The target was the bacterial ribosomal silencing factor RsfS.

Target sequence: MRSIIGSLLEKKAHDVIVLDIRRISAMTDFVIIAGGSSDRQISSIANNLIDSIKKRPFGVEGLSGSRWVVIDYGDVIIHIIHDDLRPYYNLEGLWPDAKELIVEN

Starting binder sequence: SKEELLKELQELIQAQFAVAGKVFGHPEEIEKAYEKYIKPHIEGILSTEEGLKEQIEKNKKILKELEEKLAQQ

A model of the two together, with the target as the first chain:
């Protein structure tokens, strides 16, 4: 998880949030939500993450459009979402009982 | 009832993602990501009746804003 967060911050992802959902969902242990200001930045964030992590993801969705990219490593699912879309998708609100781990630069 | 509230919330979230795909582009890509990574979670949401009501109100507001944006296109 530290190397994932490090990769996101290296490419200046915005407002990175880690949600601990181990007690809520069987899908994964952690959800990471990060923002980007443009499709180019989101693509850069996503590709840098995939290149930096030794493990291959089980799935990647949305990379072509780079407005909302989902990268699934099994234990952790990462959402990289355009800043304009983030309030309308309300991804954080999907897990209202999750323990939020605040990530600082 | 709790079951009725849960079904209402699930339908709102599905509509929210669908309309957002039309407003912001790439609706097929958004639908695929939604079906894989959002839908399974919202089918198993565990919350109180009060929590569900609060989420329903928030998602109604979001969907209304999205529908207004779509109408402006």
């Amino acid at each position: 998880m530290r190397s994932i967060i490090g990769s996101l911050l290296e490419k200046k992802a915005h407002d990175v949030i880690v949600l601990d959902i181990r007690r809520i969902s069987a899908m994964t242990d952690f959800v990471i939500i990060a923002g980007g200001s443009s499709d180019r930045q989101i693509s850069s964030i996503a590709n840098n993450l995939i290149d930096s992590i030794k493990k291959r993801p089980f799935g990647v969705e949305g990379l072509s459009g780079s407005r909302w990219v989902v990268i699934d490593y099994g234990d952790v699912i990462i959402h990289i979402i355009h800043d304009d879309l983030r309030p309308y998708y309300n991804l954080e609100g999907l897990w209202p009982d999750a323990k939020e781990l605040i990530v600082e630069n | 009832s709790k079951e009725e509230l849960l079904k209402e919330l699930q339908e709102l979230i599905q509509a929210q993602f669908a309309v957002a795909g039309k407003v912001f582009g790439h609706p097929e890509e958004i639908e695929k990501a939604y079906e894989k990574y959002i839908k399974p979670h919202i089918e198993g949401i565990l919350s109180t009746e009060e929590g569900l009501k609060e989420q329903i109100e928030k998602n109604k507001k979001i969907l209304k804003e999205l529908e207004e944006k779509l109408a402006q296109q």

All the structures and binding effects that follow were computed, not measured.

## Variant 1: F17P, L66F

We began with F17P in the binder's first helix and L66F in its third. F17 had rested against the target's W68, Y89 and L91, and L66 against its Y88. The predicted grip was greatly loosened, and the starting sequence remained our working design. No reliable bound arrangement emerged. Proline removes the aromatic ring and tends to disrupt helices, so it was the likelier culprit, though it was not tested alone.

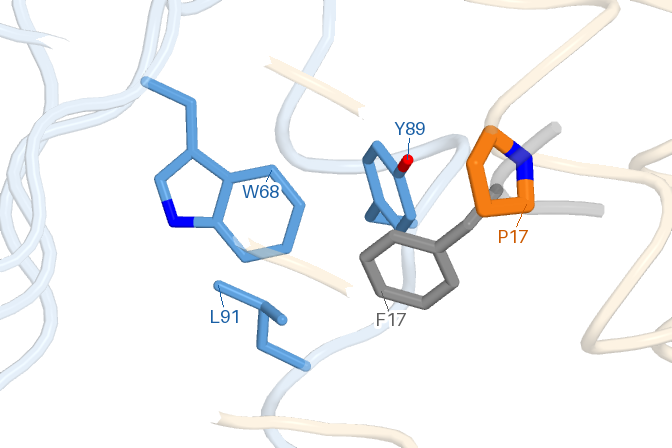
F17P beside target W68, Y89 and L91, with the old side chain in gray, the new one in orange and target residues in blue. Each close-up shows one of several predicted models, with close polar atoms joined by dashes; the text goes by what most predictions agree on, which may be fewer bonds.

## Variant 2: F17L, I30V, L66N

Next we looked at F17L and L66N, joined by I30V in the second helix, where isoleucine had touched target W68 and Y89. The prediction was reduced binding. L17 and V30 each reached only target Y89, while N66 stayed against target Y88 and hydrogen-bonded to its backbone. The smaller side chains at 17 and 30 probably left the target's W68 ring less well covered.

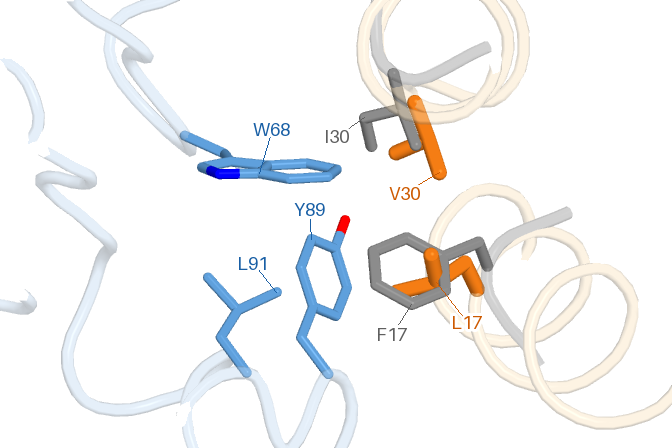
F17L and I30V with target W68, Y89 and L91.

## Variant 3: A20E, Y37F

A20E replaced a first-helix alanine lying against target Y89. Y37F replaced a second-helix tyrosine that touched target E61, V70, D72 and I77 and hydrogen-bonded to D72. This variant was predicted to be far less able to bind, and it could not be placed on the target with confidence. Crowding a charge against an aromatic ring could have been responsible, as could removing the hydroxyl that served the aspartate.

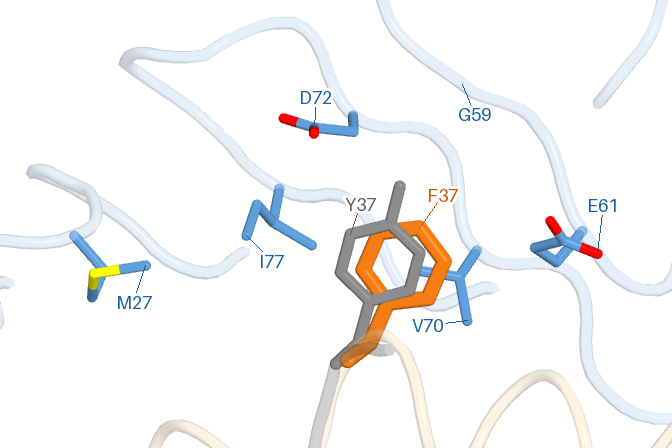
Y37F among target E61, V70, D72 and I77.

## Variant 4: F17Y, H26Q, A33I, H41Q

Here F17Y came with H26Q in a loop and A33I and H41Q in the second helix. On the target, F17 had touched W68, Y89 and L91, H26 had touched G65, A33 had touched W68, and H41 had hydrogen-bonded to L94 and W95. Computed affinity stood above that of the start, and this became the working design.

Y17 added a hydrogen bond to the target's Y89 backbone but left L91. Q26 extended to target R67, I33 extended to target V70, and Q41 bonded to target S25 while lying against M27 and W95. Fuller packing and new polar contacts may both have helped, but no one substitution could take the credit.

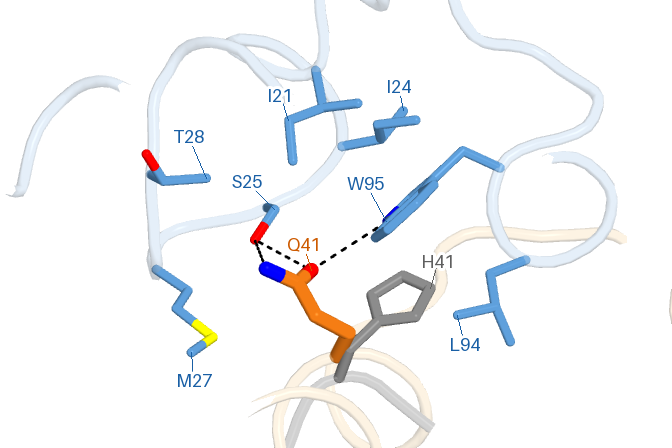
H41Q near target S25, M27, L94 and W95.

## Variant 5: Y17F, I62L

The new working design was altered by Y17F, removing the hydroxyl bonded to target Y89, and I62L, at a third-helix position touching target Y88 and N90. Its modelled grip was thereby loosened. F17 still met target W68 and Y89, without the hydrogen bond, and L62 kept only target N90. Either loss might have explained the result.

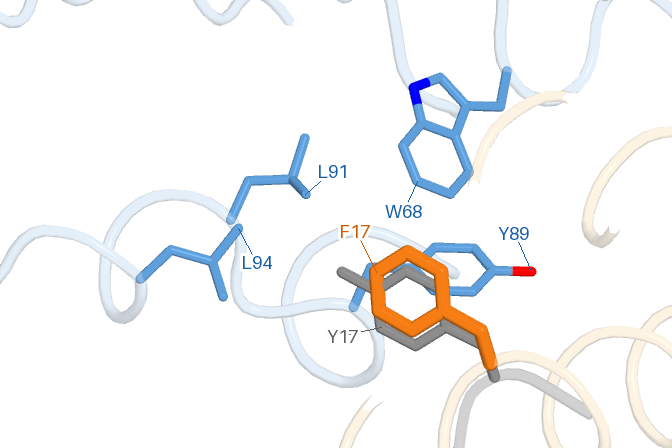
Y17F with target W68, Y89, L91 and L94.

## Variant 6: I13Y, T48S

We then tried I13Y, where the first helix only grazed target L94, and T48S, at a loop position with no lasting contact. The predicted call was enhanced binding, and both substitutions entered the working design.

Y13 lay along target N90, G93 and L94, hydrogen-bonding to their backbones and to the N90 side chain. Binder S48 and its neighbour S47 both bonded to target D97. Two little-used positions had become engaged, which plausibly outweighed the loss of a salt bridge between binder K32 and target E61.

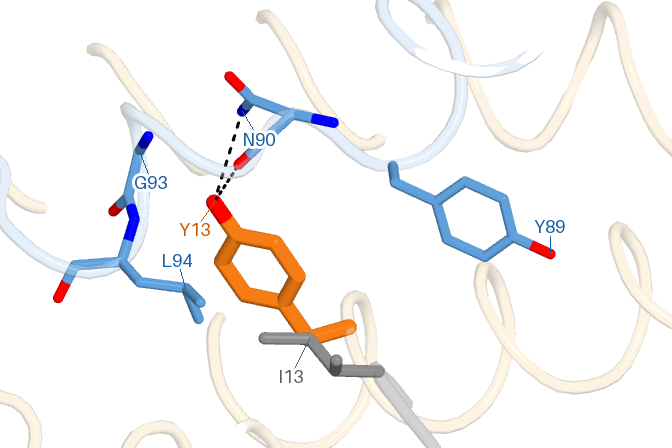
I13Y beside target Y89, N90, G93 and L94.

## Variant 7: Y13F, N59L, I62W

Y13F, N59L and I62W all surrounded the target's N90, which Y13 and third-helix N59 had hydrogen-bonded and I62 had touched. The variant was expected to leave the binder much less able to bind. F13 kept only target L94, L59 scarcely reached target N90, and W62 touched N90 but not Y88. The likely lesson was that this asparagine and the nearby backbone needed polar partners.

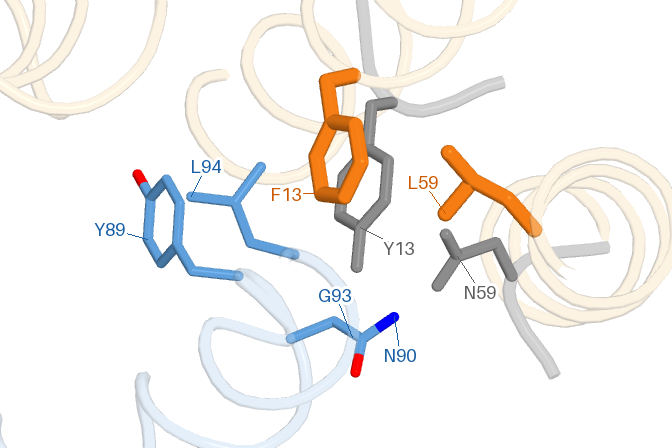
Y13F and N59L around target N90, G93 and L94.

## Variant 8: Y17E, G51D

Y17E replaced the ring lying on target W68 and Y89, and G51D replaced a third-helix glycine that skimmed target P96 and D97. Predicted affinity fell far below that of the working design. E17 lost target W68, while D51 touched P96 but sat near the negative D97. Lost aromatic packing and charge repulsion probably both contributed.

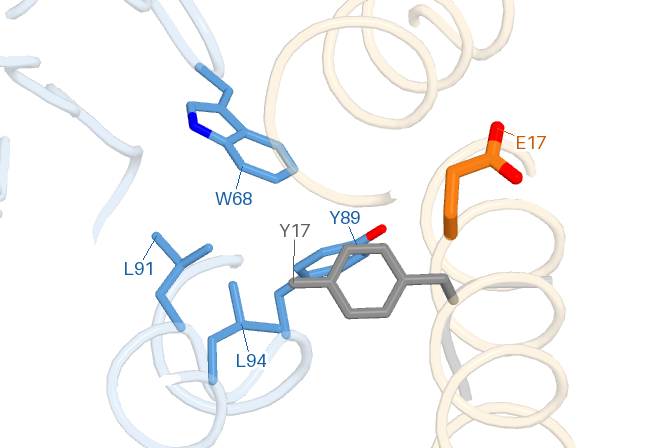
Y17E with target W68, Y89, L91 and L94.

## Variant 9: A20I, Q41F, Q55Y

The binder was next altered by A20I, Q41F and Q55Y. In the working design, A20 touched target Y89, Q41 now bonded to target L94 and W95, and third-helix Q55 bonded to target N90 while touching G93 and P96. The computed grip was greatly loosened.

I20 added target Y88, F41 spread across a target patch including M27, I77 and W95, and Y55 bonded to the target's N90 backbone. Yet binder Y13 lost its hold on N90. The added bulk may have displaced contacts worth more than those it created.

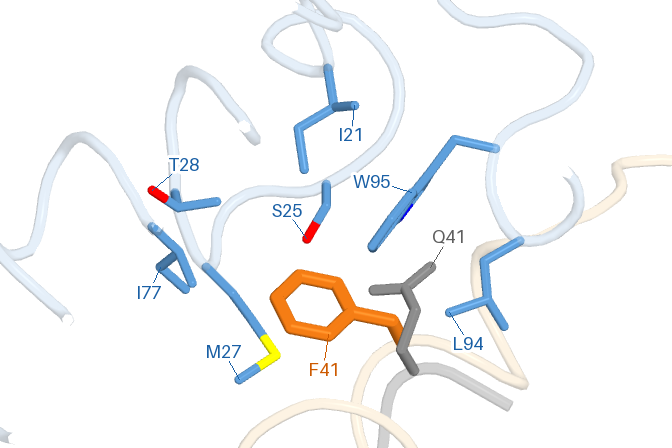
Q41F among target I21, S25, M27, T28, I77 and W95.

## Variant 10: Q16E, Y17L, Q41K, Q55A

We looked at Q16E, Y17L, Q41K and Q55A, replacing residues that had hydrogen-bonded to target Y88, Y89, W95 and N90, respectively. The prediction was sharply reduced binding. E16 and A55 hardly met the target, L17 kept its packing without the hydrogen bond, and K41 bonded to target T28 instead. Binder Y13 also let go of N90, suggesting a broad unravelling of the polar network.

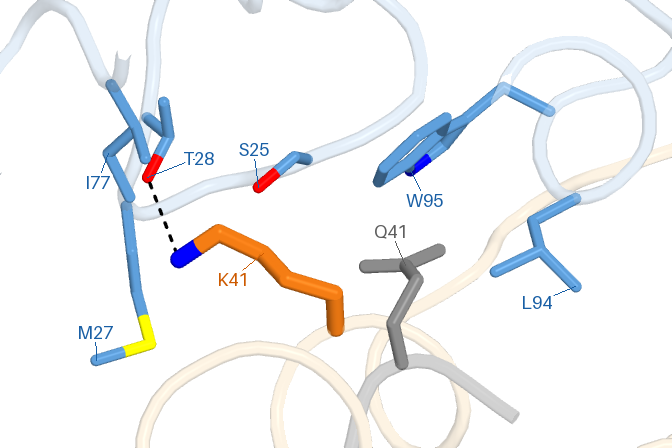
Q41K near target T28, L94 and W95.

## Variant 11: F24L, I42T, S48F, I62F

This variant combined F24L, I42T, S48F and I62F. First-helix F24 had covered target L85 and Y88, second-helix I42 had brushed target L94, S48 had bonded to target D97, and I62 had touched target Y88 and N90. The binder was predicted to be far less able to bind.

L24 traded target Y88 for R67, T42 remained marginal, and F48 made no lasting contact, although F62 added target P87. Losing the loop's bonds to D97 and the ring against Y88 seemed the likeliest costs.

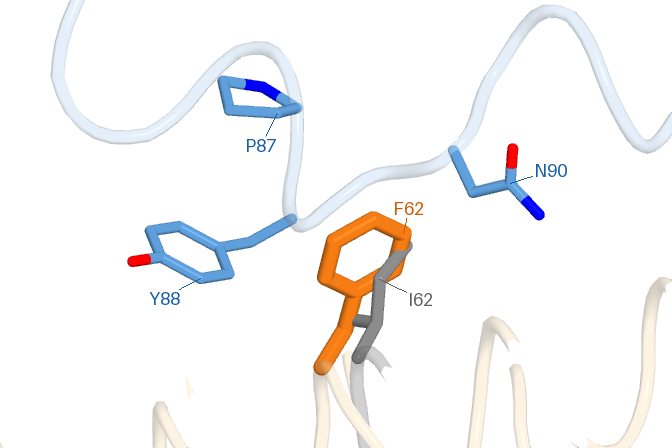
I62F beside target P87, Y88 and N90.

## Variant 12: Y17R, E29D, K58E, I62V

Then came Y17R, E29D, K58E and I62V. Y17 had lain on target W68 and Y89, second-helix E29 had bonded to target S64 and G65, third-helix K58 had bonded to target N90, and I62 had spanned target Y88 and N90. Modelled affinity stood far below that of the working design.

R17 lost target W68, E58 only skimmed target N90, and V62 kept just Y88. The shorter D29 bonded to the target's G62 backbone, bringing its charge near target E61. Repulsion there may have compounded the lost contacts.

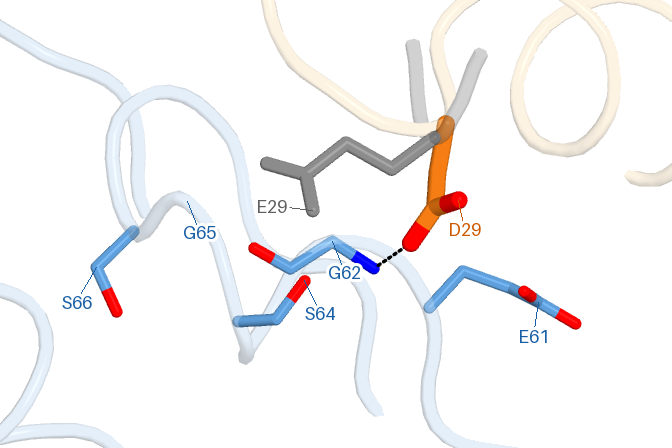
E29D with target E61, G62, S64 and G65.

## Variant 13: I38V, I62E

The binder was altered by I38V, where the second helix met target W68 and L94, and by I62E, over target Y88 and N90. Its predicted grip slackened greatly. V38 kept both partners, whereas E62 made only glancing contact. That pointed toward glutamate being a poor replacement for a nonpolar side chain beside Y88, though a cost from the smaller valine could not be excluded.

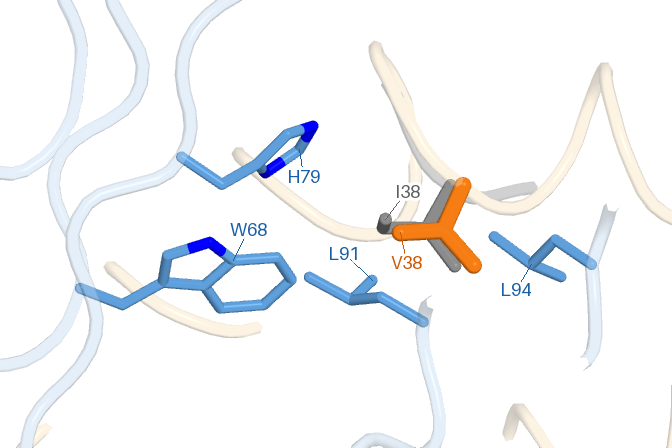
I38V among target W68, H79, L91 and L94.

## Variant 14: Y17L, Q41K

We revisited Y17L and Q41K, now as a pair. Y17 had bonded to the target's Y89 backbone, and Q41 to its L94 backbone and W95. The predicted call was again much weaker binding. L17 still touched target W68 and Y89, and K41 touched target W95, but those hydrogen bonds were gone. Leucine probably offered less surface than a ring, and lysine, unlike glutamine, cannot both donate and accept hydrogen bonds.

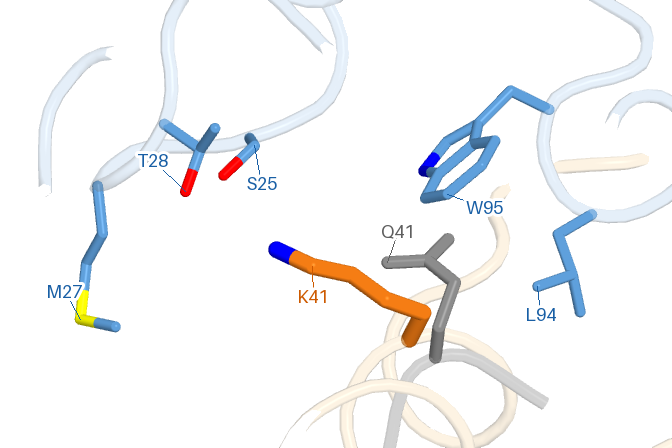
Q41K beside target M27, L94 and W95.

## Variant 15: Q16Y, L46F, E65K

Q16Y replaced a first-helix glutamine bonded to the target's Y88 backbone, L46F a loop leucine resting on target I24, and E65K a third-helix glutamate at the fringe of target Y88. The binder was expected to be much less able to bind. Y16 bonded to the target's Y89 backbone and K65 leaned on Y88, but F46 left I24 and binder S48 lost D97. A disturbed binder loop was a plausible cause.

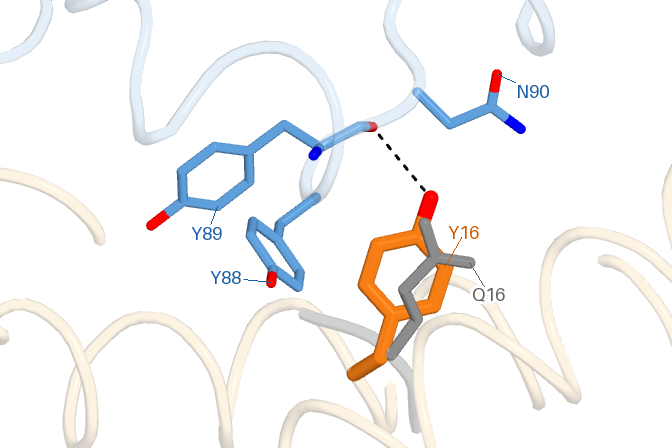
Q16Y near target Y88, Y89 and N90.

## Variant 16: Y13L, Y17F, Q41I

Y13L, Y17F and Q41I put nonpolar side chains where the binder had hydrogen-bonded along the target's stretch from Y89 to W95. Computed affinity landed far below that of the working design. L13 touched only target L94, F17 kept target W68 and Y89, and I41 met target M27 and W95. Packing alone apparently could not replace that whole set of bonds.

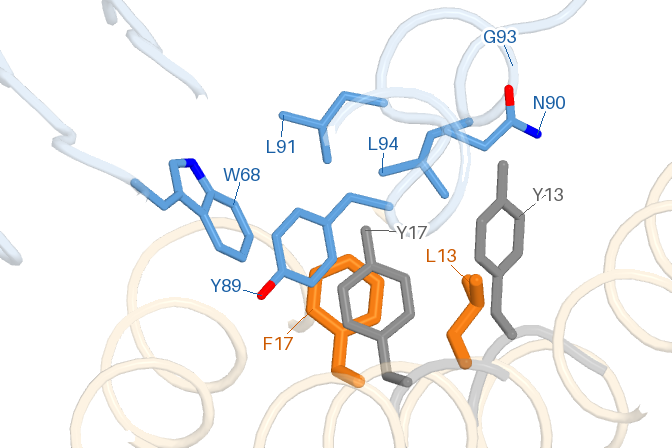
Y13L and Y17F with target W68, Y89, N90, G93 and L94.

## Variant 17: P40V, N59Y

The binder was altered by P40V, at a second-helix position without a stable target contact, and N59Y, where asparagine had bonded to target N90. The modelled grip became far looser. V40 reached target M27, and Y59 bonded to target Y89 and N90, but binder Y13 lost its N90 contacts. The two tyrosines may have competed for one site, or removing proline may have reshaped the helix.

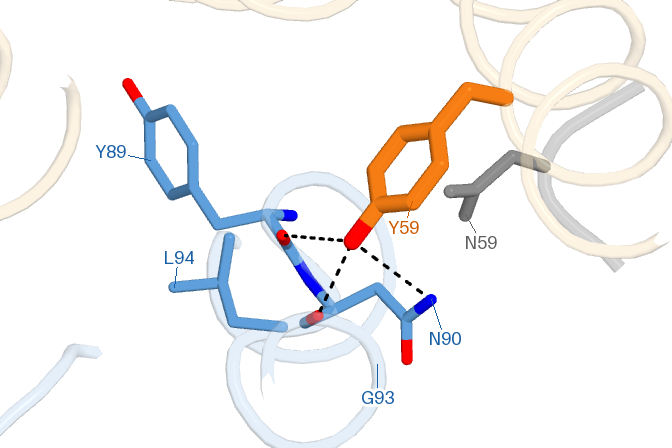
N59Y beside target Y89, N90, G93 and L94.

## Variant 18: I30V, Q41N, L46P, N59M

We looked at I30V, Q41N, L46P and N59M. I30 had touched target W68, Q41 had bonded to target L94 and W95, L46 had rested on target I24, and N59 had bonded to target N90. The prediction was greatly reduced binding.

V30 shifted to target Y89, P46 kept I24, and M59 touched N90 without a hydrogen bond. N41 held target W95 but lost L94, perhaps because it was too short to bridge them. Several such losses probably added up.

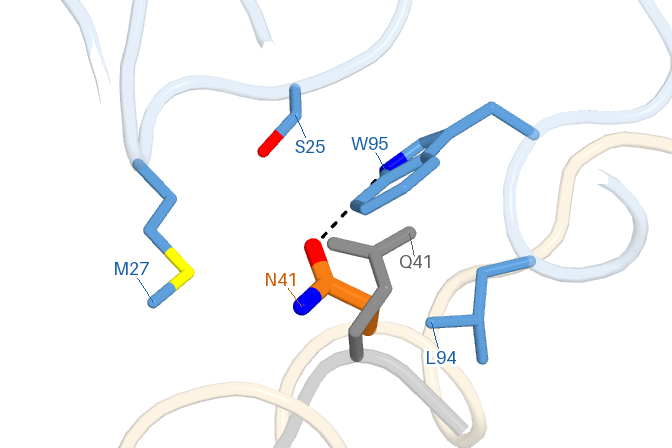
Q41N near target S25, M27, L94 and W95.

## Variant 19: Q16I, Y17F, S47A

Q16I, Y17F and S47A replaced residues that had hydrogen-bonded to the target's Y88 backbone, Y89 backbone and D97, respectively. This variant was predicted to leave the binder better able to bind, and it became the working design.

I16 only brushed target Y88 and Y89, F17 stayed against target W68 and Y89, and A47 kept target P96. With those hydrogen bonds gone, the contacts did not explain the gain. The result did suggest that the hydroxyl at 17 was dispensable, casting suspicion on I62L in variant 5.

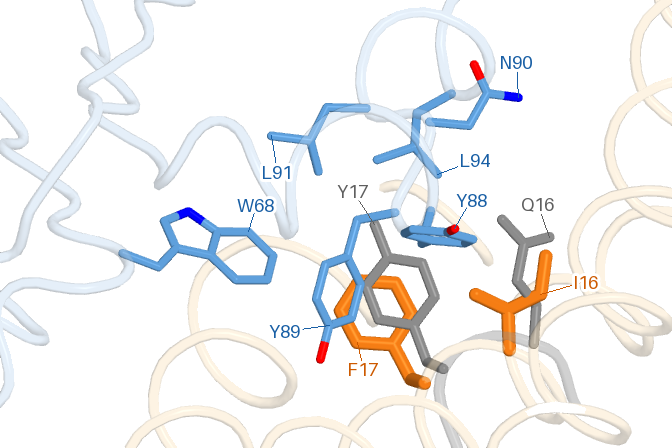
Y17F and Q16I with target W68, Y88 and Y89.

## The final design and what the target wants

Variant 19 was the best design overall, with predicted binding far better than the start. It carried I13Y, Q16I, H26Q, A33I, H41Q, S47A and T48S, with position 17 back at phenylalanine.

Final binder sequence: SKEELLKELQELYQAIFAVAGKVFGQPEEIEKIYEKYIKPQIEGILASEEGLKEQIEKNKKILKELEEKLAQQ

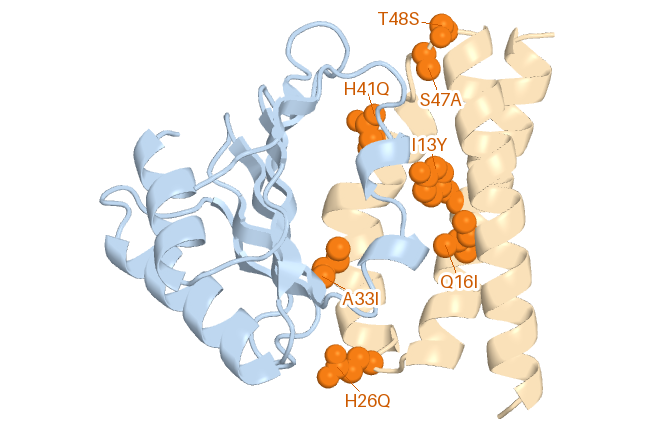
The whole final complex, with the target in pale blue, the binder in pale orange and side chains that differ from the start as orange spheres.

So what should we take away? Substitutions always came in groups, so each preference is an inference. The predictions favored a nonpolar cover over the target's W68, Y88 and Y89. On the binder, that meant an aromatic ring at 17, a small alanine at 20, phenylalanine at 24, isoleucines at 33, 38 and 62, and leucine at 66.

Around that cover, they favored polar side chains of the right reach: binder Y13, Q55 and N59 for target N90, binder Q41 for target L94 and W95, binder Y37 for target D72, and binder E29 for target S64 and G65. In the binder's loop, they favored L46 against target I24 and S48 bonded to target D97.

They disfavored proline, leucine or charge at binder position 17, short acidic side chains near target E61 or D97, glutamate at binder position 62, and bulky additions that drew binder Y13 away from the target's N90.